# Fitting a nanobody to NADH-quinone oxidoreductase subunit C

A methionine sits on a loop of NADH-quinone oxidoreductase subunit C, beside a helix bearing aromatic and acidic side chains. Our binder, a nanobody, starts with several residues gathered around it. The structures here are computer models, so every effect on binding is a prediction, not a measurement.

Target sequence: MYDPATALKGLDAVSEAHPENKALIALKSIATNAKFDREELTIVVPGESIIEATQAVKAAGYNFLEDVTCVDWYPSEPRFQVTYHILSHALKTRVRLHVLLDSASPSVNSIVPVWPSANFYEREIFDLFGIHFGGHPNMKRIMMPEDWQGHPLRKDYPVEGYR

Starting nanobody: QVQLQESGGGLVQAGGSLRLSCAASGTTISGDNMGWYRQAPGKEREFVAAITRGGNTIYADSVKGRFTISRDNAKNTVYLQMNSLKPEDTAVYYCAVLVPDYETGDDDKYWGQGTQVTVSS

Here is the predicted structure of the unmutated complex.
């Protein structure tokens, strides 16, 4: 059975336990929090630093953006968690970067300049959760019609829709 | 190459039911967003229902409570169960899959040929 007491929480504790981890080293001046749980490293970075953070982990050998996902923690704040799933084929490891956004006008800069593969993921998150990605080359809805009211994966989206 | 084949359309009386199927090849639908759209004569294509790659379902207001989208990953098939059909539901129904083209972003759906649903009064 999984024992949650084995999870490492906090930037200092995680960094001390993994002093050679190249993502932690690369993000030393940017990261605000970290956890290590079930062999998965998660590093929290400020949204305004996401381009710098993704550039740094790419330079550290994390060569592949696997996915970008979003969780809505409504009614909690910060409400939105954008997760960047990044891996290194050479190091045979991965890291998750978390950006936490408040409910009011949630936005973060697009990482398309760092990883063109982010394009579709960012549009999906915009369409379904209403997170705006600054500087995205084509920020349009992808699943819902452009005139669709609201963002259907938000937890406070009405059962009947807006009509 | 991604290909989608709809089936299950036909003529049905108001109040009746149909189940549409969309069989996919050239992709594994478990990792994709899938949707149903419809186009009535002289009208623009409109959204009906979607199932996200995370398994969440989304419905147009006009079909909520009457239509159910589902996915069978083993058969690589998406379904649209349509109950309590109304003449207003008469349309060609199209299945679509969003297979990522991470570089272009344009015209990022693959469409089936469509299946006709006709609901008589």
């Amino acid at each position: 059975m999984y024992d949650p007491a084995t999870a490492l929480k906090g930037l200092d504790a995680v960094s001390e336990a993994h002093p050679e981890n190249k993502a932690l080293i690369a993000l030393k001046s940017i990261a605000t929090n970290a956890k290590f749980d079930r062999e998965e490293l998660t590093i929290v970075v400020p949204g305004e630093s996401i381009i710098e953070a993704t550039q740094a982990v790419k330079a550290a050998g994390y060569n592949f953006l696997e996915d970008v996902t979003c969780v809505d923690w409504y009614p909690s704040e910060p409400r939105f968690q954008v997760t960047y799933h990044i891996l290194s084929h050479a190091l045979k490891t991965r890291v998750r970067l978390h950006v936490l956004l408040d409910s009011a006008s949630p936005s973060v800069n697009s990482i398309v300049p760092v990883w063109p593969s982010a394009n579709f993921y960012e549009r999906e998150i915009f369409d379904l959760f209403g997170i705006h990605f600054g500087g995205h080359p084509n920020m349009k809805r992808i699943m819902m019609p452009e005139d669709w009211q609201g963002h259907p994966l938000r937890k406070d989206y009405p059962v009947e829709g807006y009509r | 190459q991604v290909q989608l084949q709809e089936s299950g359309g036909g003529l049905v009386q108001a109040g009746g039911s149909l189940r549409l199927s969309c069989a996919a090849s050239g992709t594994t639908i478990s990792g994709d967003n899938m949707g149903w759209y419809r186009q009535a004569p002289g009208k623009e294509r409109e959204f009906v229902a979607a199932i996200t790659r995370g398994g969440n379902t989304i419905y147009a207001d006009s079909v909520k409570g009457r239509f159910t989208i589902s996915r069978d990953n083993a058969k690589n098939t998406v379904y649209l169960q349509m109950n309590s059909l109304k003449p207003e539901d008469t349309a060609v129904y199209y299945c679509a899959v969003l297979v990522p083209d991470y570089e272009t972003g344009d015209d990022d759906k693959y469409w089936g040929q469509g299946t006709q649903v006709t609901v008589s009064s």

Numbering is sequential along each chain, with no antibody scheme. The methionine is target Met143, and the helix carries Phe120, Tyr121 and Glu124. Every edit is to the binder, and each variant is compared with the incumbent, the best design so far.

## 1. Tyr102 to His

In CDR3, Tyr102 rests against target Ser117, Phe120 and Tyr121, hydrogen-bonding to the last. What happens with histidine's smaller ring?

Prediction: The edit is tolerated, and the starting design stays. His102 keeps only the packing against Tyr121, suggesting that the tyrosine's other contacts are dispensable.

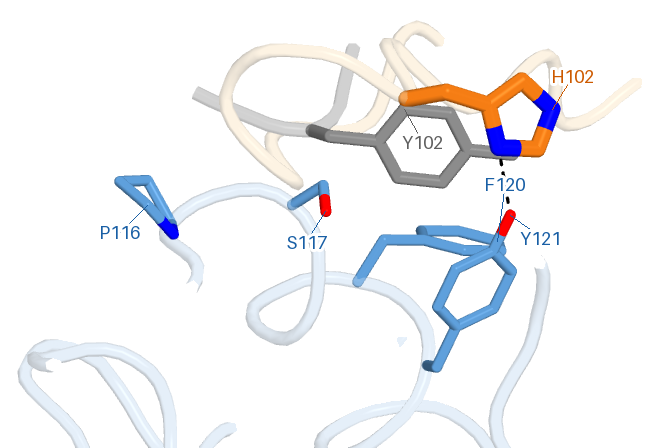
Tyr102 to His near target Ser117, Phe120 and Tyr121, with the old side chain gray, the new one orange and target residues blue. The close-ups each come from a single predicted structure, whose polar contacts are dashed; some don't hold up in repeat predictions, and the text doesn't count them.

## 2. Leu98 to Ala

Leu98 of CDR3 lies against target Phe120, Ile142 and Met143. What does trimming it to alanine do?

Prediction: Little changes in silico, and the incumbent remains. Ala98 touches only Phe120, while the backbone of binder Gly105 gains a hydrogen bond to target Asn138, which may offset the lost packing.

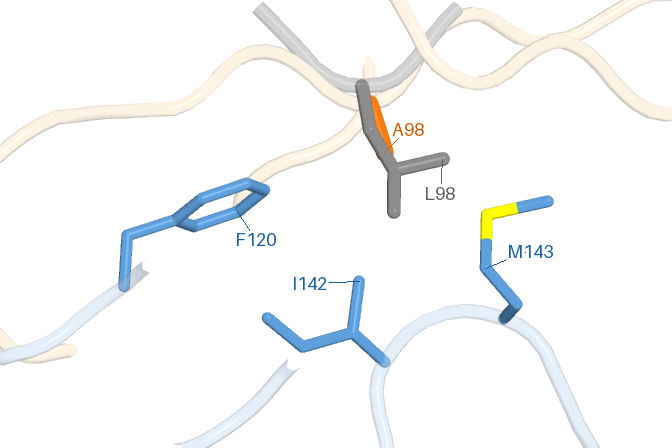
Leu98 to Ala beside target Phe120, Ile142 and Met143.

## 3. Arg53 to Asn

Arg53 in CDR2 forms salt bridges with target Asp67 and Glu124 and leans on Tyr121. Can a neutral, polar asparagine stand in?

Prediction: The variant underperforms badly in silico and is dropped. It has no reliable modelled pose, probably because asparagine lacks the charge and reach to span those acids.

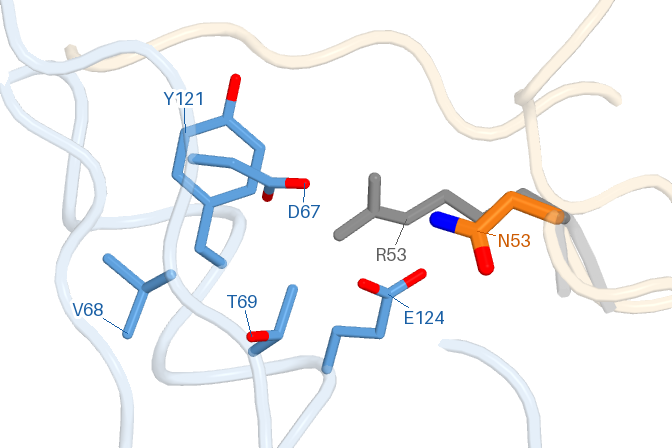
Arg53 to Asn near target Asp67, Tyr121 and Glu124.

## 4. Asp32 to Arg, Asp108 to Glu, Lys109 to Arg

Asp32 in CDR1 and Asp108 in CDR3 make no lasting target contact, whereas Lys109 hydrogen-bonds to the backbone of target Ile142. How does this reshuffling of charged residues fare?

Prediction: The set is tolerated but not adopted. Arg109 keeps the backbone bond, and Arg32 and Glu108 find no steady partner. Binder Asp106 gains a salt bridge to target Arg123 and a hydrogen bond to Asn138, without apparent benefit.

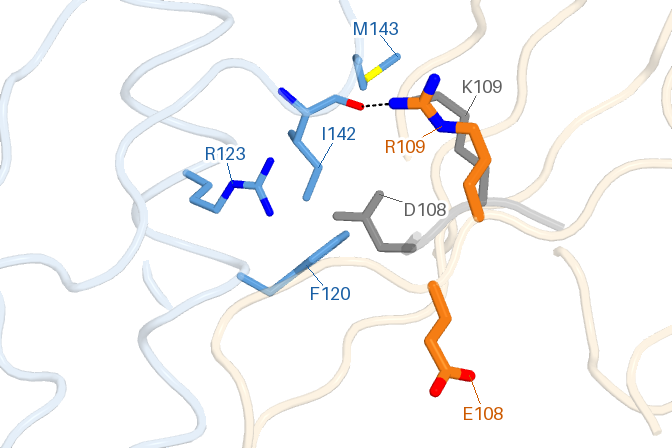
Lys109 to Arg and Asp108 to Glu near target Arg123 and Ile142.

## 5. Asn33 to Asp

Asn33 in CDR1 hydrogen-bonds to target Glu124 and touches Met143. What follows if its amide becomes an acid?

Prediction: The edit is advantageous, and this variant becomes the incumbent. Asp33 still touches Met143 but sits near the like charge of Glu124, normally a penalty. Binder Arg53 gains a hydrogen bond to the backbone of target Val68, so perhaps the aspartate helps position that arginine.

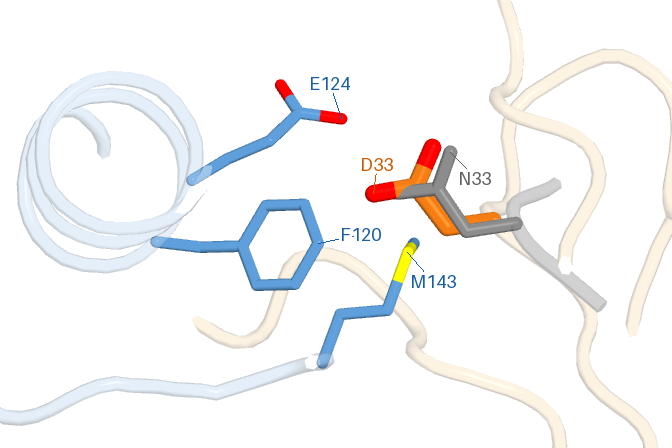
Asn33 to Asp beside target Glu124 and Met143.

## 6. Ala50 to Pro

The methyl group of Ala50, in CDR2, meets target Met143. Would proline serve here?

Prediction: The edit is severely damaging, so alanine stays. Pro50 only grazes Met143, and binder Arg53 loses its bond to target Val68. Proline lacks a backbone NH and may distort the strand leading to the arginine.

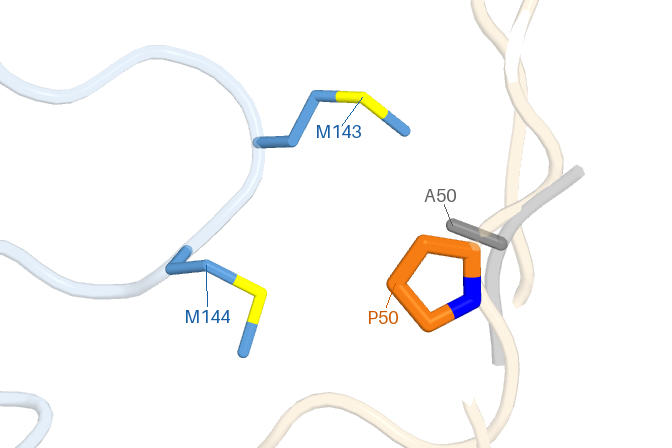
Ala50 to Pro beside target Met143 and Met144.

## 7. Asn56 to Tyr, Ile58 to Val, Tyr102 to Trp

In CDR2, Asn56 touches target Leu153, and Ile58 covers Met144, Pro152 and Leu153. Tyr102 now rests on target Pro116 and Ser117. How do larger rings and a shorter branched side chain fare together?

Prediction: This variant underperforms by a wide margin in silico and is discarded. Tyr56 still meets Leu153, Val58 no longer does, and Trp102 shifts to Asn119. Thinner packing or awkward bulk could be responsible; we cannot separate the edits.

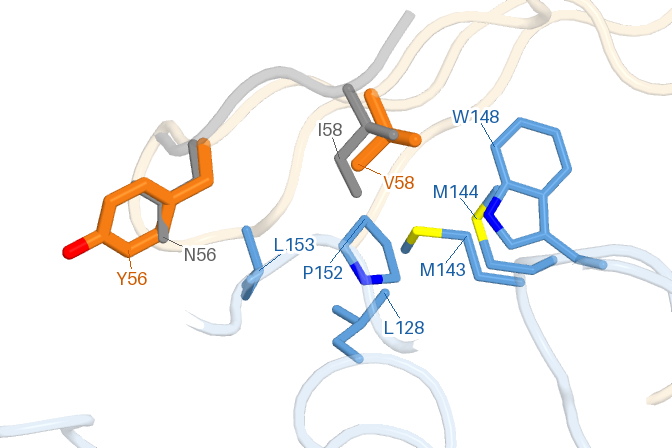
Ile58 to Val and Asn56 to Tyr near target Met144, Pro152 and Leu153.

## 8. Ala50 to Val, Asp101 to Ser, Gly105 to Trp

Ala50 sits against target Met143. In CDR3, Asp101 brushes target Phe120, and Gly105 brushes Arg123 and Asn138. What comes of editing all three?

Prediction: The combination is heavily damaging and is rejected, with no dependable pose. Valine might crowd Met143, or tryptophan might strain a loop that relied on glycine's flexibility, but neither is tested alone.

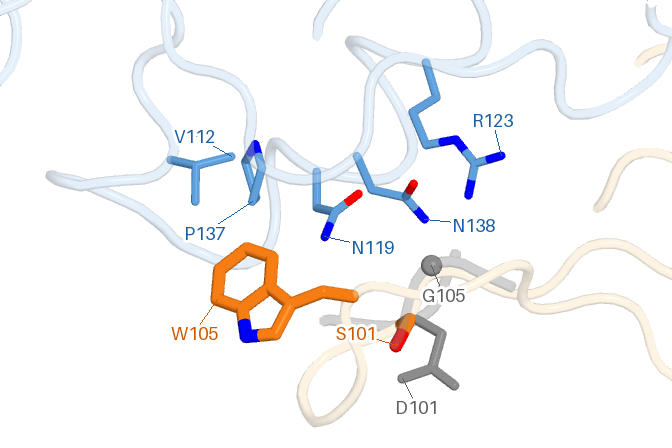
Gly105 to Trp and Asp101 to Ser near target Asn119, Arg123 and Asn138.

## 9. Arg53 to Val

Arg53 currently engages target Asp67, Glu124, Tyr121 and the Val68 backbone. Could a compact hydrophobic residue work instead?

Prediction: Valine underperforms drastically in silico, leaving the placement uncertain, so arginine stays. Like asparagine, it is short and uncharged, and presumably leaves the acids without a partner.

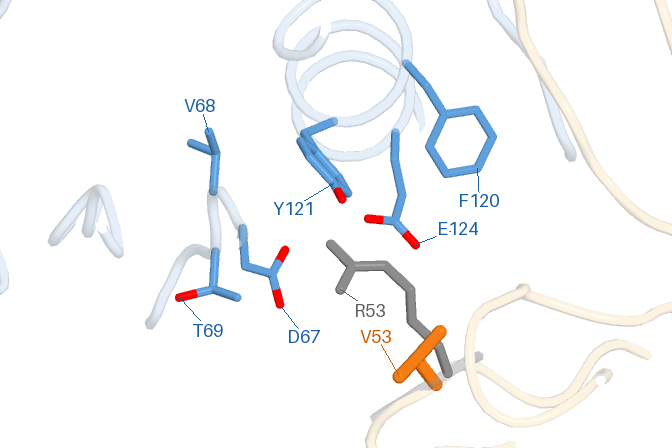
Arg53 to Val, laid onto the earlier pose, near target Asp67, Val68 and Glu124.

## 10. Gly54 to Leu

Gly54, next along CDR2, has no stable contact with the target. What does adding a leucine side chain do?

Prediction: The variant outperforms the incumbent in silico and replaces it. Leu54 just brushes target Thr69, and framework Asp61 now touches target Glu160. These modest contacts hardly explain the gain; restricting the loop beside Arg53 is one possibility.

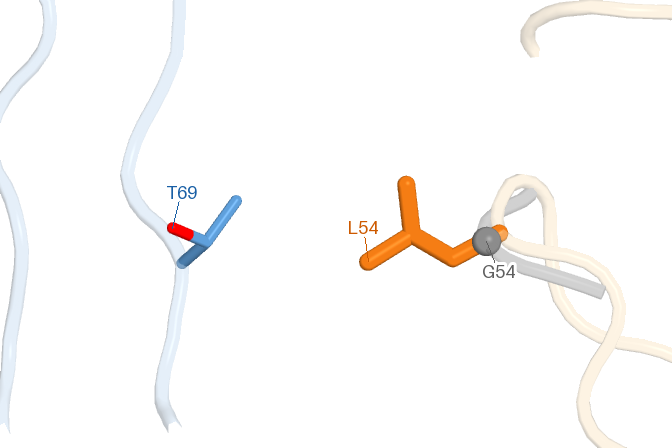
Gly54 to Leu near target Thr69.

## 11. Ala50 to Gln, Pro100 to Glu, Asp106 to Asn

Ala50 contacts target Met143, Pro100 in CDR3 lies on Phe120, and Asp106 now pairs with target Lys140. How does the interface respond to these polar replacements?

Prediction: Together they are highly damaging and are not kept. No convincing pose emerges. Polar groups against hydrophobic surfaces and the removal of a salt bridge are all plausible causes.

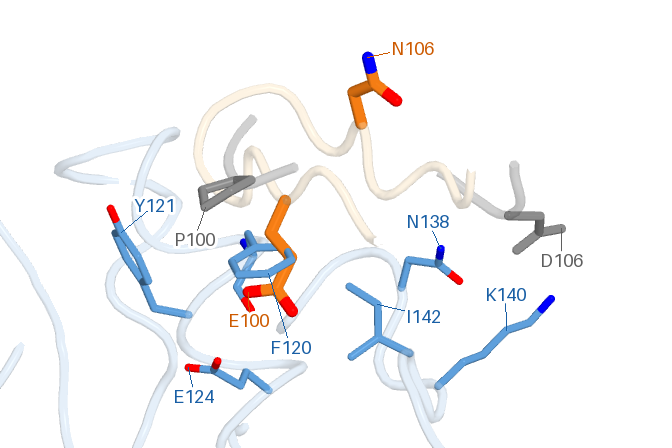
Pro100 to Glu and Asp106 to Asn, laid onto the earlier pose, near target Phe120 and Lys140.

## 12. Met34 to Ser

Met34 in CDR1 makes no regular contact with the target. Does shrinking it to serine matter?

Prediction: The edit is tolerated, with no change of incumbent. Ser34 also stays off the target. Binder Lys109 loses its hydrogen bond to target Ile142, apparently at little cost.

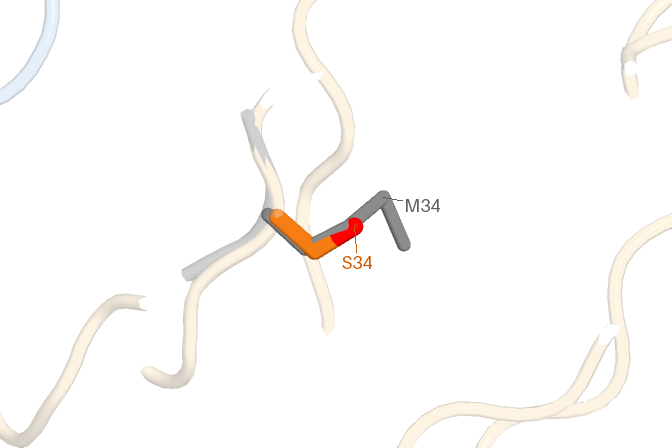
Met34 to Ser, with no target residue close enough to draw.

## 13. Glu103 to Asp

Glu103 in CDR3 lightly touches target Pro116. What if the acid is one carbon shorter?

Prediction: The result is essentially level, and the incumbent stands. Asp103 grazes target Asn119 instead, consistent with a peripheral position where either acid fits.

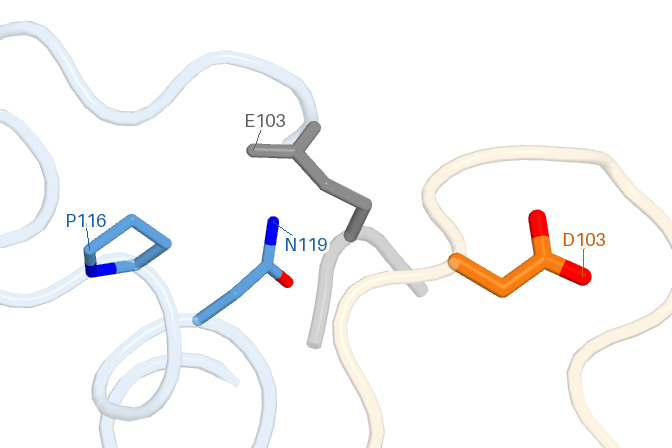
Glu103 to Asp near target Pro116 and Asn119.

## 14. Asp107 to Leu

Asp107 in CDR3 has no consistent target partner. How does a hydrophobic residue of similar size fare?

Prediction: The variant underperforms in silico and is set aside. Leu107 settles against target Phe120 and Ile142, but binder Leu98 loses Phe120, and Lys109 loses its bond to Ile142. The leucine may be displacing contacts as much as adding them.

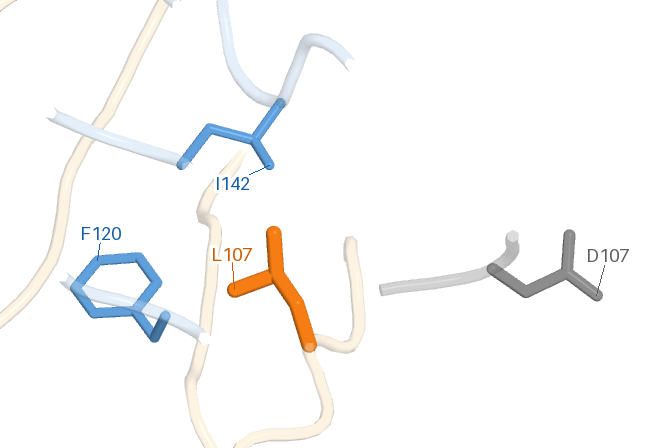
Asp107 to Leu beside target Phe120 and Ile142, with the old binder laid onto the new pose.

## 15. Ala50 to Leu, Arg53 to Lys, Asp108 to Leu

Ala50 meets target Met143, and Arg53 bridges Asp67 and Glu124. Asp108 now pairs with target Arg123 and touches Ile142. What happens with leucines at 50 and 108 and a different base at 53?

Prediction: The set is very damaging, yields no trustworthy pose and is dropped. Lysine keeps the charge but lacks arginine's broad hydrogen-bonding group. Crowding at 50 or losing the acid at 108 could equally be responsible.

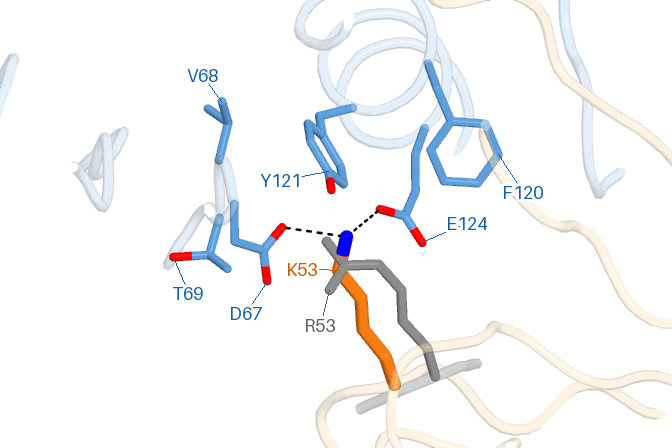
Arg53 to Lys near target Asp67, Val68 and Glu124.

## 16. Ile29 to Val, Met34 to Ser, Asp107 to Leu

None of these residues, Ile29 and Met34 in CDR1 or Asp107 in CDR3, holds a steady target contact. What do the edits do together?

Prediction: The combination is advantageous and becomes the incumbent. Val29 and Ser34 stay off the target. Leu107 again covers target Phe120 and Ile142 with the same losses at Leu98 and Lys109, but binder Arg53 now also reaches Phe120. Since Ser34 alone is neutral and Leu107 alone damaging, the CDR1 edits may reshape the loops to suit the leucine. Val29 is never tested alone, so credit belongs to the set.

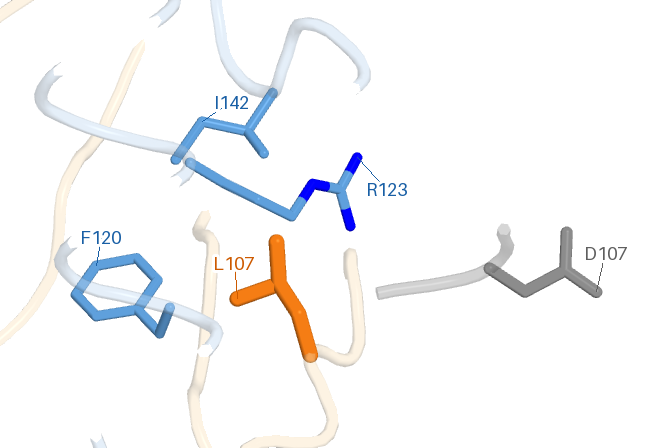
Asp107 to Leu near target Phe120, Arg123 and Ile142, with the old binder laid onto the new pose.

## What does this target want from a binder?

The best design carries Val29, Asp33, Ser34, Leu54 and Leu107. It far outperforms the start in silico, with a confidently modelled interface.

Final nanobody: QVQLQESGGGLVQAGGSLRLSCAASGTTVSGDDSGWYRQAPGKEREFVAAITRLGNTIYADSVKGRFTISRDNAKNTVYLQMNSLKPEDTAVYYCAVLVPDYETGDLDKYWGQGTQVTVSS

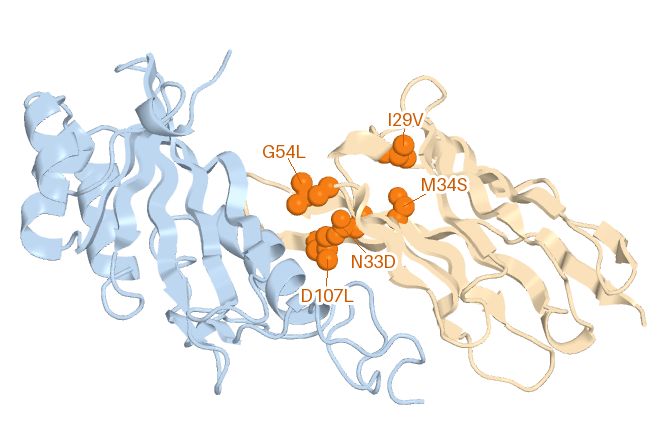
The final complex, with the target pale blue, the binder pale orange and side chains that differ from the start as orange spheres.

The predictions favor arginine at binder position 53, reaching target Asp67 and Glu124, supported by Asp33 and Leu54. They favor small Ala50 against target Met143: every variant replacing it fares far worse, although only proline is tested alone.

The modelled interface also rests on hydrophobic packing, with binder Phe47 against target Met144, Pro145 and Trp148, Ile58 against Leu128, Met144, Pro152 and Leu153, and Pro100 against Phe120. Framework Tyr37, Asp61 and Lys64 hydrogen-bond to the target backbone, though none is varied. Leu107 on Phe120 and Ile142 is favored only alongside the CDR1 edits.

Binder positions 98, 102 and 103 accept the smaller residues tried. The predictions argue against short, neutral residues at 53, proline at 50, and assuming that a new contact means a better design.